# Reading a minibinder's interface with Endonuclease III

A phenylalanine sat on a loop of the DNA repair enzyme Endonuclease III, an aromatic ring in a site rich in arginine and lysine. This site was the target of a 90-residue helical minibinder. All structures and binding effects described here were computed, and none was measured at the bench.

Target sequence: MVTHSEIDKVLRILVQTQGTSTMLGRMGKKYAPFKVLISTIMSARAKDEVTEVLAGRLFERYPDAKALARAKQKDVIRIIRSIGFYNAKSKNVINASKMLLERFNGKVPDTLEQLIELPGVGRKVANCVLVYSFGKDAIPVDTHVHRISNRLGWVRTKTPEKTEEALTKLVPKKHWQVVNDTLVAHGKTICTPGTPKCSQCPVFEFCGRKGVKKWK

Starting binder: MLSRERLEAIISELRSILERVASGGGLSSDEIAEIFKRLDEIQDSVSRSVMEVGDEVEFEEDIEQLQETIEAMIAEADEMLSAIDINQED

Structure prediction before any mutation:
Amino acid sequence: MVTHSEIDKVLRILVQTQGTSTMLGRMGKKYAPFKVLISTIMSARAKDEVTEVLAGRLFERYPDAKALARAKQKDVIRIIRSIGFYNAKSKNVINASKMLLERFNGKVPDTLEQLIELPGVGRKVANCVLVYSFGKDAIPVDTHVHRISNRLGWVRTKTPEKTEEALTKLVPKKHWQVVNDTLVAHGKTICTPGTPKCSQCPVFEFCGRKGVKKWK
Amino acid sequence: MLSRERLEAIISELRSILERVASGGGLSSDEIAEIFKRLDEIQDSVSRSVMEVGDEVEFEEDIEQLQETIEAMIAEADEMLSAIDINQED
């Protein structure tokens, strides 16, 4: 069983080598919760640099929920078309904005239960909003966080939801807000799907390599 | 812009990928990595094709439906493959 001391050390090393400056982290410092929510919906399966540019263009035209809720889908598409999945994303950002006005007084709700009612918002998106907009104690878990926490041997879980549950019991709260940023960056560069680059891994000595049958 | 024929060929390729992934535990680590890479390449290809057309051009409805089908198939393949990659000890 991994110790808090080992978790501290691994995360500290990953912060030093991968950084914690992510698009959503920067947007949380710059933007109100509405813009963070919309940007997070747009970020699904998209490159961060594309999302950041297109979200900025979107907010120049539609700066708040009232404006975006009234938008025509074709007009939103003209702005964000170069992002992947633009048809679904355009529908979701408009309909989420409508629901904010209709059910939440134009404000982004600050609970997981309310956030997941919004179109295009699952647990990962909701936890990102809670962490980056509201500073709340949550651990966003996507496929990278799920894969890497299992490979490290921190958890033994079959789904991202179970991984979220296990990590919240295991990881000291002081690290919860940084876990997503560091493990996602690590998963995109070194601890990749299939055959990870363990020879380059700065935390090789602390990794159980669970489920890793071959590495480079 | 990718032609209808190219989009249909991509769909055929994605169908083959989905069948490989659905057959489950016969995939090696190298094969898993290769399929993830190919999914990324397909997504990039479609995204670049959309960008090359320009913001003001509307796609015909059937072209948009092929693009949406491709995106849905990529998402399905990625989800299935991610589950296989994590659970290979079974």

Each candidate made one or two swaps in the parent, the best binder up to that point.

## The connecting loop and its flanking helices

G54L replaced a glycine in the loop between the binder's second and third helices, where its backbone hydrogen-bonded to target R81. The variant looked like a worse binder than the parent in the prediction. No reliable bound arrangement emerged, but the loop may have needed a backbone shape that glycine adopts more easily than leucine.

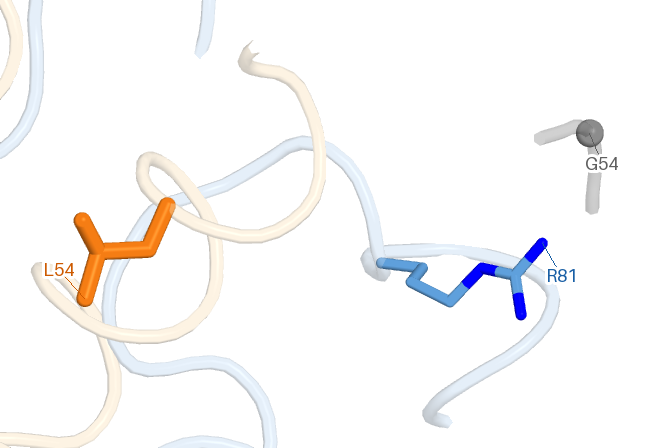
G54L overlaid on the parent's pose near target R81, with the old side chain gray, the new one orange and target residues blue. Each close-up shows one of several predicted models, with close polar atoms joined by dashes; a bond that most other predictions lack is treated as absent in the text.

S29Y+F59Q changed a second-helix serine whose backbone bonded to target T195 and a loop phenylalanine that rested against target R81. Predicted binding deteriorated. The complex was too uncertain to read, and either tyrosine's bulk or the loss of the ring beside R81 could have been responsible.

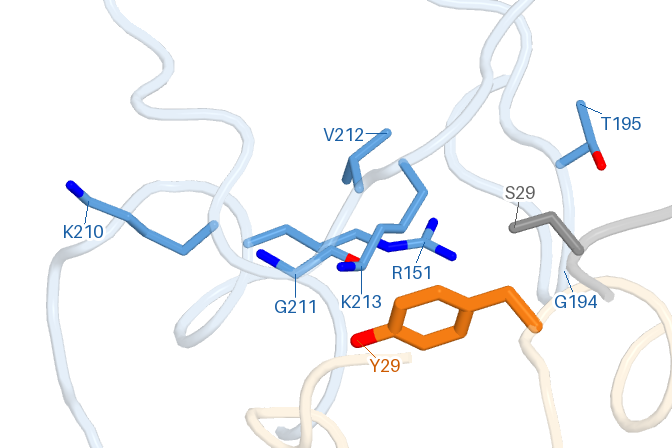
S29Y with nearby target residues, including R151, G194 and T195.

M51H+E71Q altered a second-helix methionine lying against target S82 and a third-helix glutamate that touched target F85 and bonded to its backbone. The pair was computed to hinder binding. With no dependable pose, the contacts could not explain why.

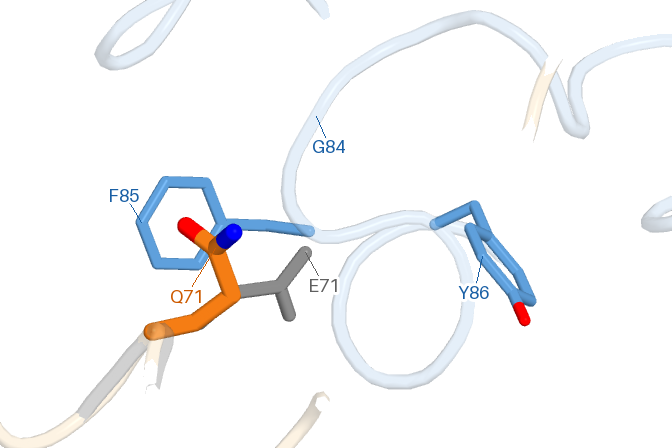
E71Q overlaid on the parent's pose beside target G84, F85 and Y86.

## The binder's C-terminal end

D90P changed the terminal aspartate, which had no stable partner on the target. The mutant was expected to bind about as well as the parent. Proline only grazed target K213. Elsewhere, new contacts with target T143 and K158 may have offset a lost hydrogen bond to T195 and a lost salt bridge to R45.

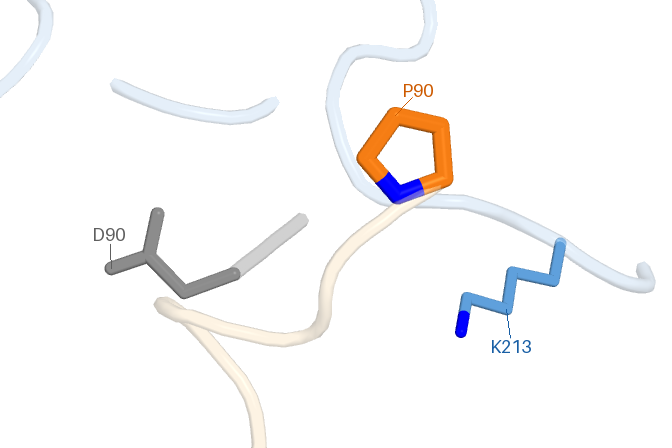
D90P near target K213, with the parent overlaid on the new pose.

A75N+D85E changed two third-helix residues. The alanine had brushed target R45, while the aspartate had paired with target R151, touched P193 and bonded to the backbone of G194. The computed verdict was probable impairment, so the starting design remained the parent. No trustworthy pose was found. Glutamate's extra carbon might have disturbed the aspartate's network, although the asparagine could equally have been at fault.

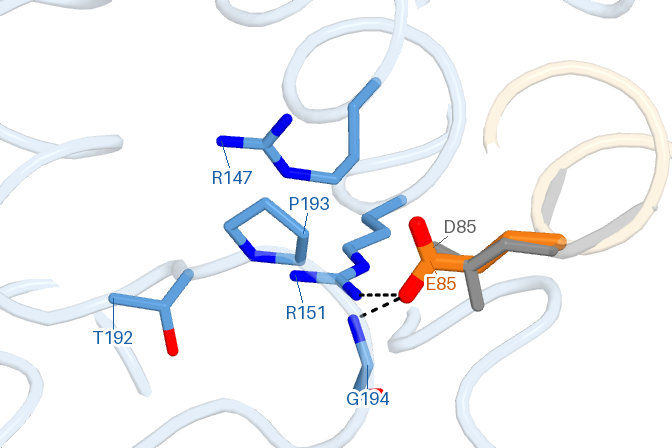
D85E among target R147, R151, T192, P193 and G194.

## The patch around target R81

V50I lengthened a second-helix valine that lay against target R81 and Y86. The bottom line was improved predicted binding, and this candidate became the parent. Isoleucine kept the same partners, so its extra carbon probably filled the space better. Although arginine has a charged tip, its hydrocarbon stem offers a surface for nonpolar packing.

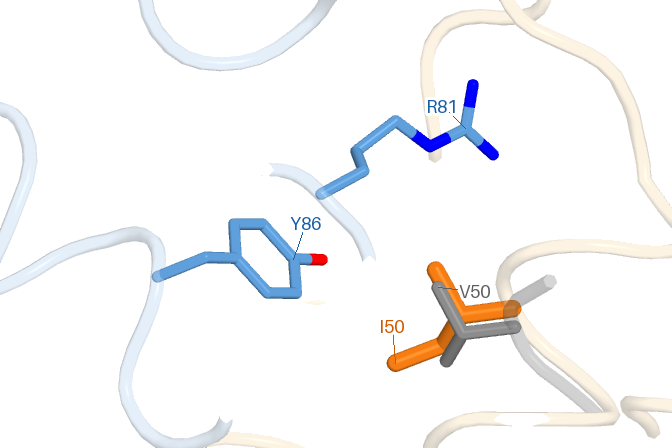
V50I beside target R81 and Y86.

I50T+E58R replaced that isoleucine along with a loop glutamate at the fringe of target K74 and R78. In the model, this looked like a far worse binder than the parent, and it was dropped. Its placement was uncertain. Threonine may have weakened the nonpolar packing, and arginine may have been repelled by its positive neighbours, but the two effects could not be separated.

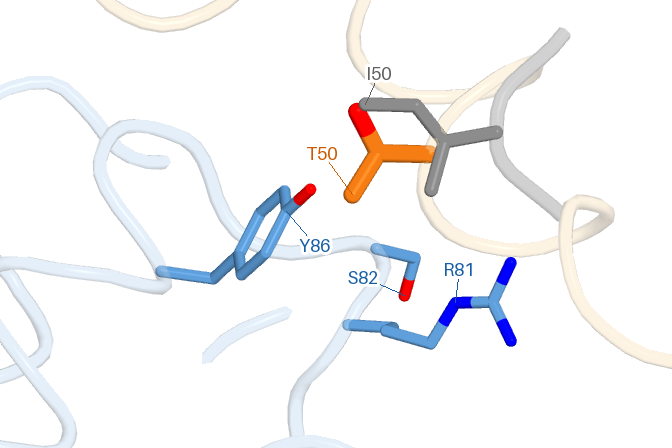
I50T overlaid on the parent's pose near target R81, S82 and Y86.

## Charges along the third helix

N87D put a negative charge where the binder's asparagine had lightly touched target T157 and K158. Predicted binding stayed about the same, and the swap was not kept. The aspartate formed a salt bridge with K158, and binder E56 gained one with target R78. Such bridges often add little at a surface, because both charges must give up contact with water.

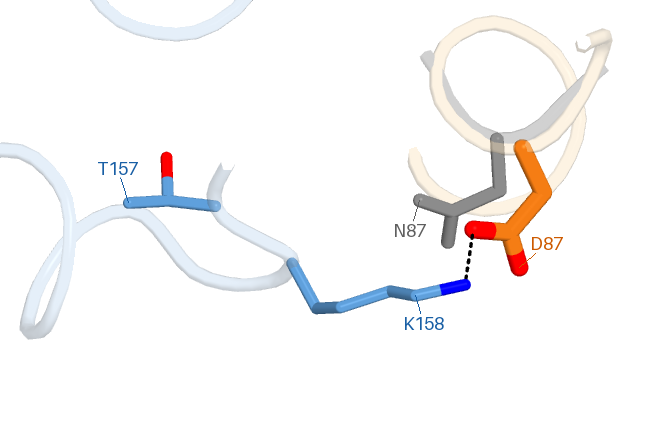
Binder swap N87D beside target T157 and K158.

D78K reversed the charge of a binder aspartate that had leaned on target R45 and formed a salt bridge with it. The swap was predicted to help binding and joined V50I in the parent. Lysine itself found no lasting partner. Elsewhere, binder I50 reached target S82, binder D55 paired with target R57, and binder Q67 moved its hydrogen bond from target Y86 to the R81 backbone. The gain may have come from this resettling, since the local contacts did not explain it.

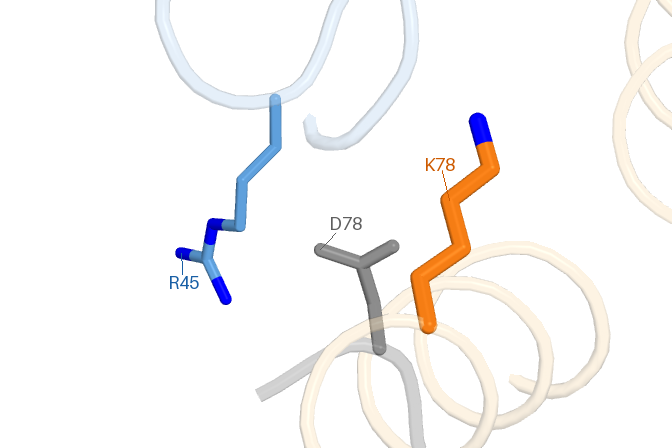
D78K near target R45.

## The target loop from P193 to T195

A33H enlarged a second-helix alanine that skimmed target P193, G194 and T195. The mutant was expected to bind less avidly than the parent and was set aside. Histidine did hydrogen-bond to the P193 backbone, but fitting a larger, polar ring there may have cost more than the bond returned.

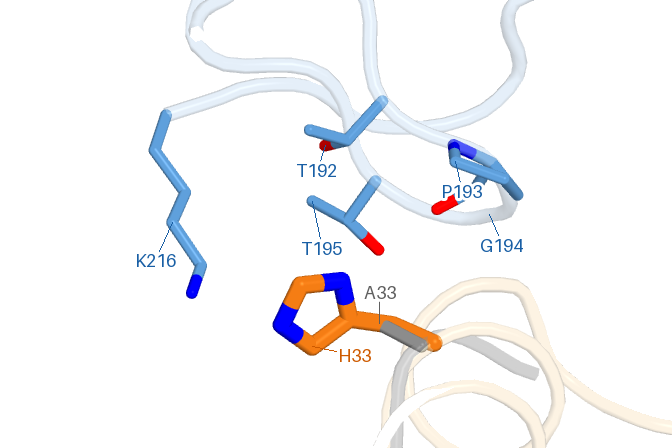
A33H beside target T192, P193, G194, T195 and K216.

D30E extended an aspartate that hydrogen-bonded to target T195 and formed a salt bridge with target K214. The prediction was a probable wash, leaving the parent unchanged. Glutamate kept the bridge and still touched T195, but the hydrogen bonds to that threonine disappeared, suggesting that they were not essential.

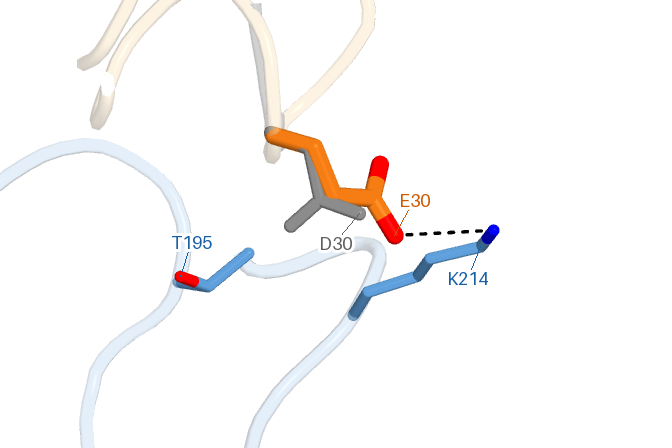
D30E with target T195 and K214.

## The target surface from R78 to Y86

A72I enlarged a third-helix alanine that only just reached target F85. Computed binding was essentially unaffected, and alanine stayed. Isoleucine settled against the ring, but binder E68 lost a hydrogen bond to target N87, perhaps cancelling the benefit.

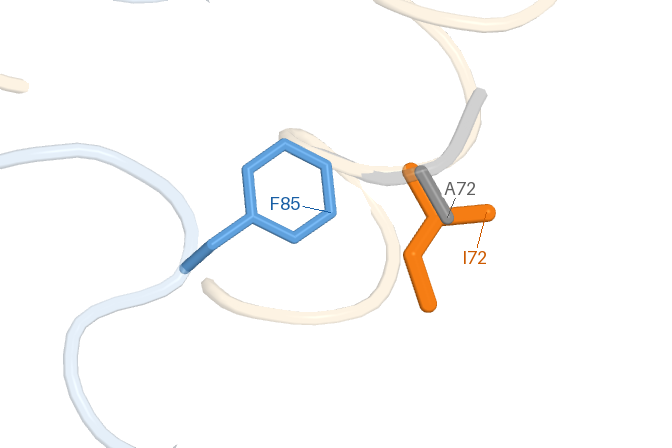
A72I next to target F85.

D55E+E71F changed the loop aspartate paired with target R57 and the glutamate that lay against target G84 and F85, bonded to the latter's backbone. The variant looked like a far better binder in the prediction and became the parent. Binder E55 now paired with target R61 and lay along R78 and I79, while binder F71 covered target I83, G84 and F85. Binder E68 picked up a bond to the F85 backbone, and binder E64 gained one to target Y86.

An aromatic ring plausibly suited that uncharged patch, and the longer acid seemed to reach new partners. Neither swap was tested alone, so neither could claim the credit.

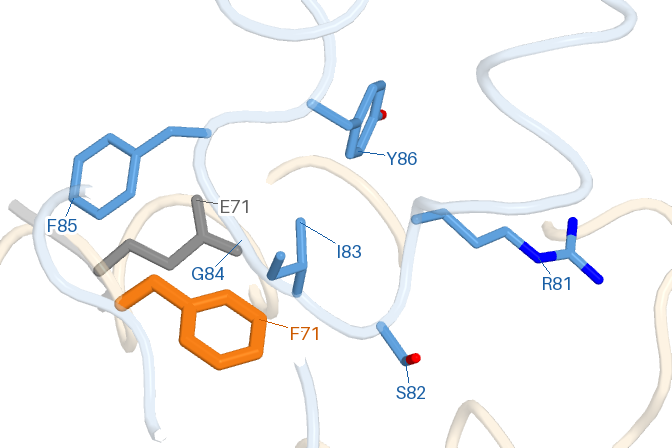
E71F with the target stretch from R81 to Y86.

I50N put a polar amide where isoleucine had nestled against target R81 and S82. Predicted binding deteriorated sharply, so isoleucine was retained. Asparagine bonded to the R81 backbone and still touched S82, but binder E55 lost target I79 and binder E64 lost its bond to target Y86. A hydrogen bond apparently could not replace nonpolar bulk, consistent with the valine and threonine results.

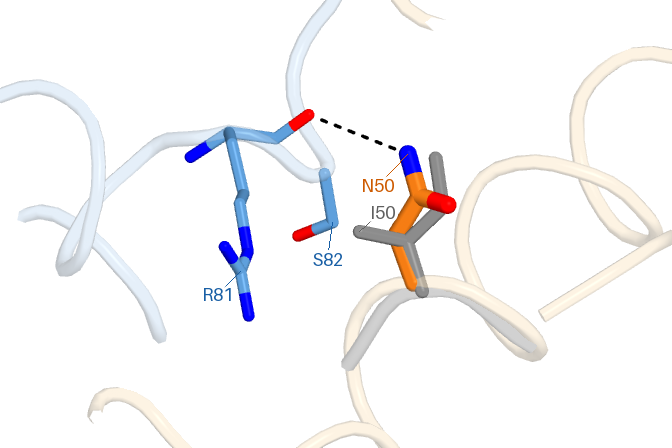
I50N beside target R81 and S82.

S47R replaced a small second-helix serine that hydrogen-bonded to the backbone of target S82. The swap was computed to hinder binding severely and was discarded. No convincing complex emerged, though arginine was probably too large for so close an approach.

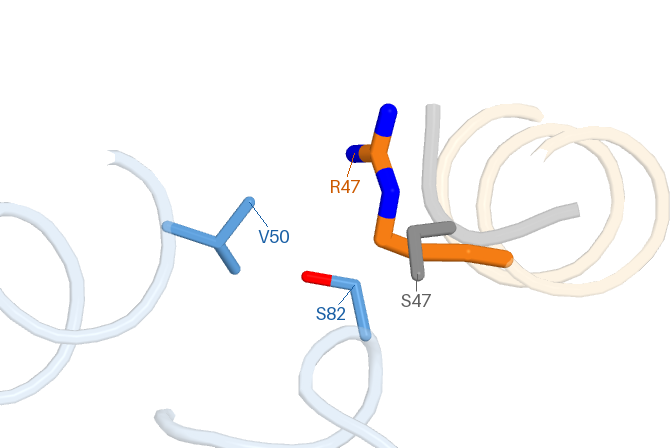
S47R near target V50 and S82.

## The whole interface

The best design carried V50I+D55E+E71F+D78K. It was predicted to bind far better than the start, with a confidently modelled interface.

Final binder: MLSRERLEAIISELRSILERVASGGGLSSDEIAEIFKRLDEIQDSVSRSIMEVGEEVEFEEDIEQLQETIFAMIAEAKEMLSAIDINQED

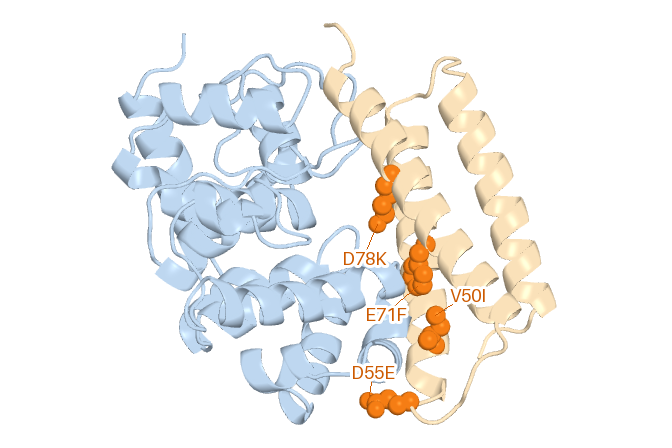
The final complex, with the target pale blue, the binder pale orange and side chains that differ from the start as orange spheres.

Against the target's R81 to Y86 stretch, the predictions favored nonpolar packing, with isoleucine at binder position 50 and phenylalanine at 71, the latter together with glutamate at 55. They favored keeping binder A33, S47 and G54 small. Binder acids at 30, 44, 55, 58, 85 and 89 met the surrounding arginines and lysines, with either aspartate or glutamate serving at 30. More negative charge was not automatically better, since an acid at binder position 87 made little difference and lysine outranked aspartate at 78. The clearest things to avoid were a polar side chain at binder position 50 and added bulk where the binder ran close to the target's backbone.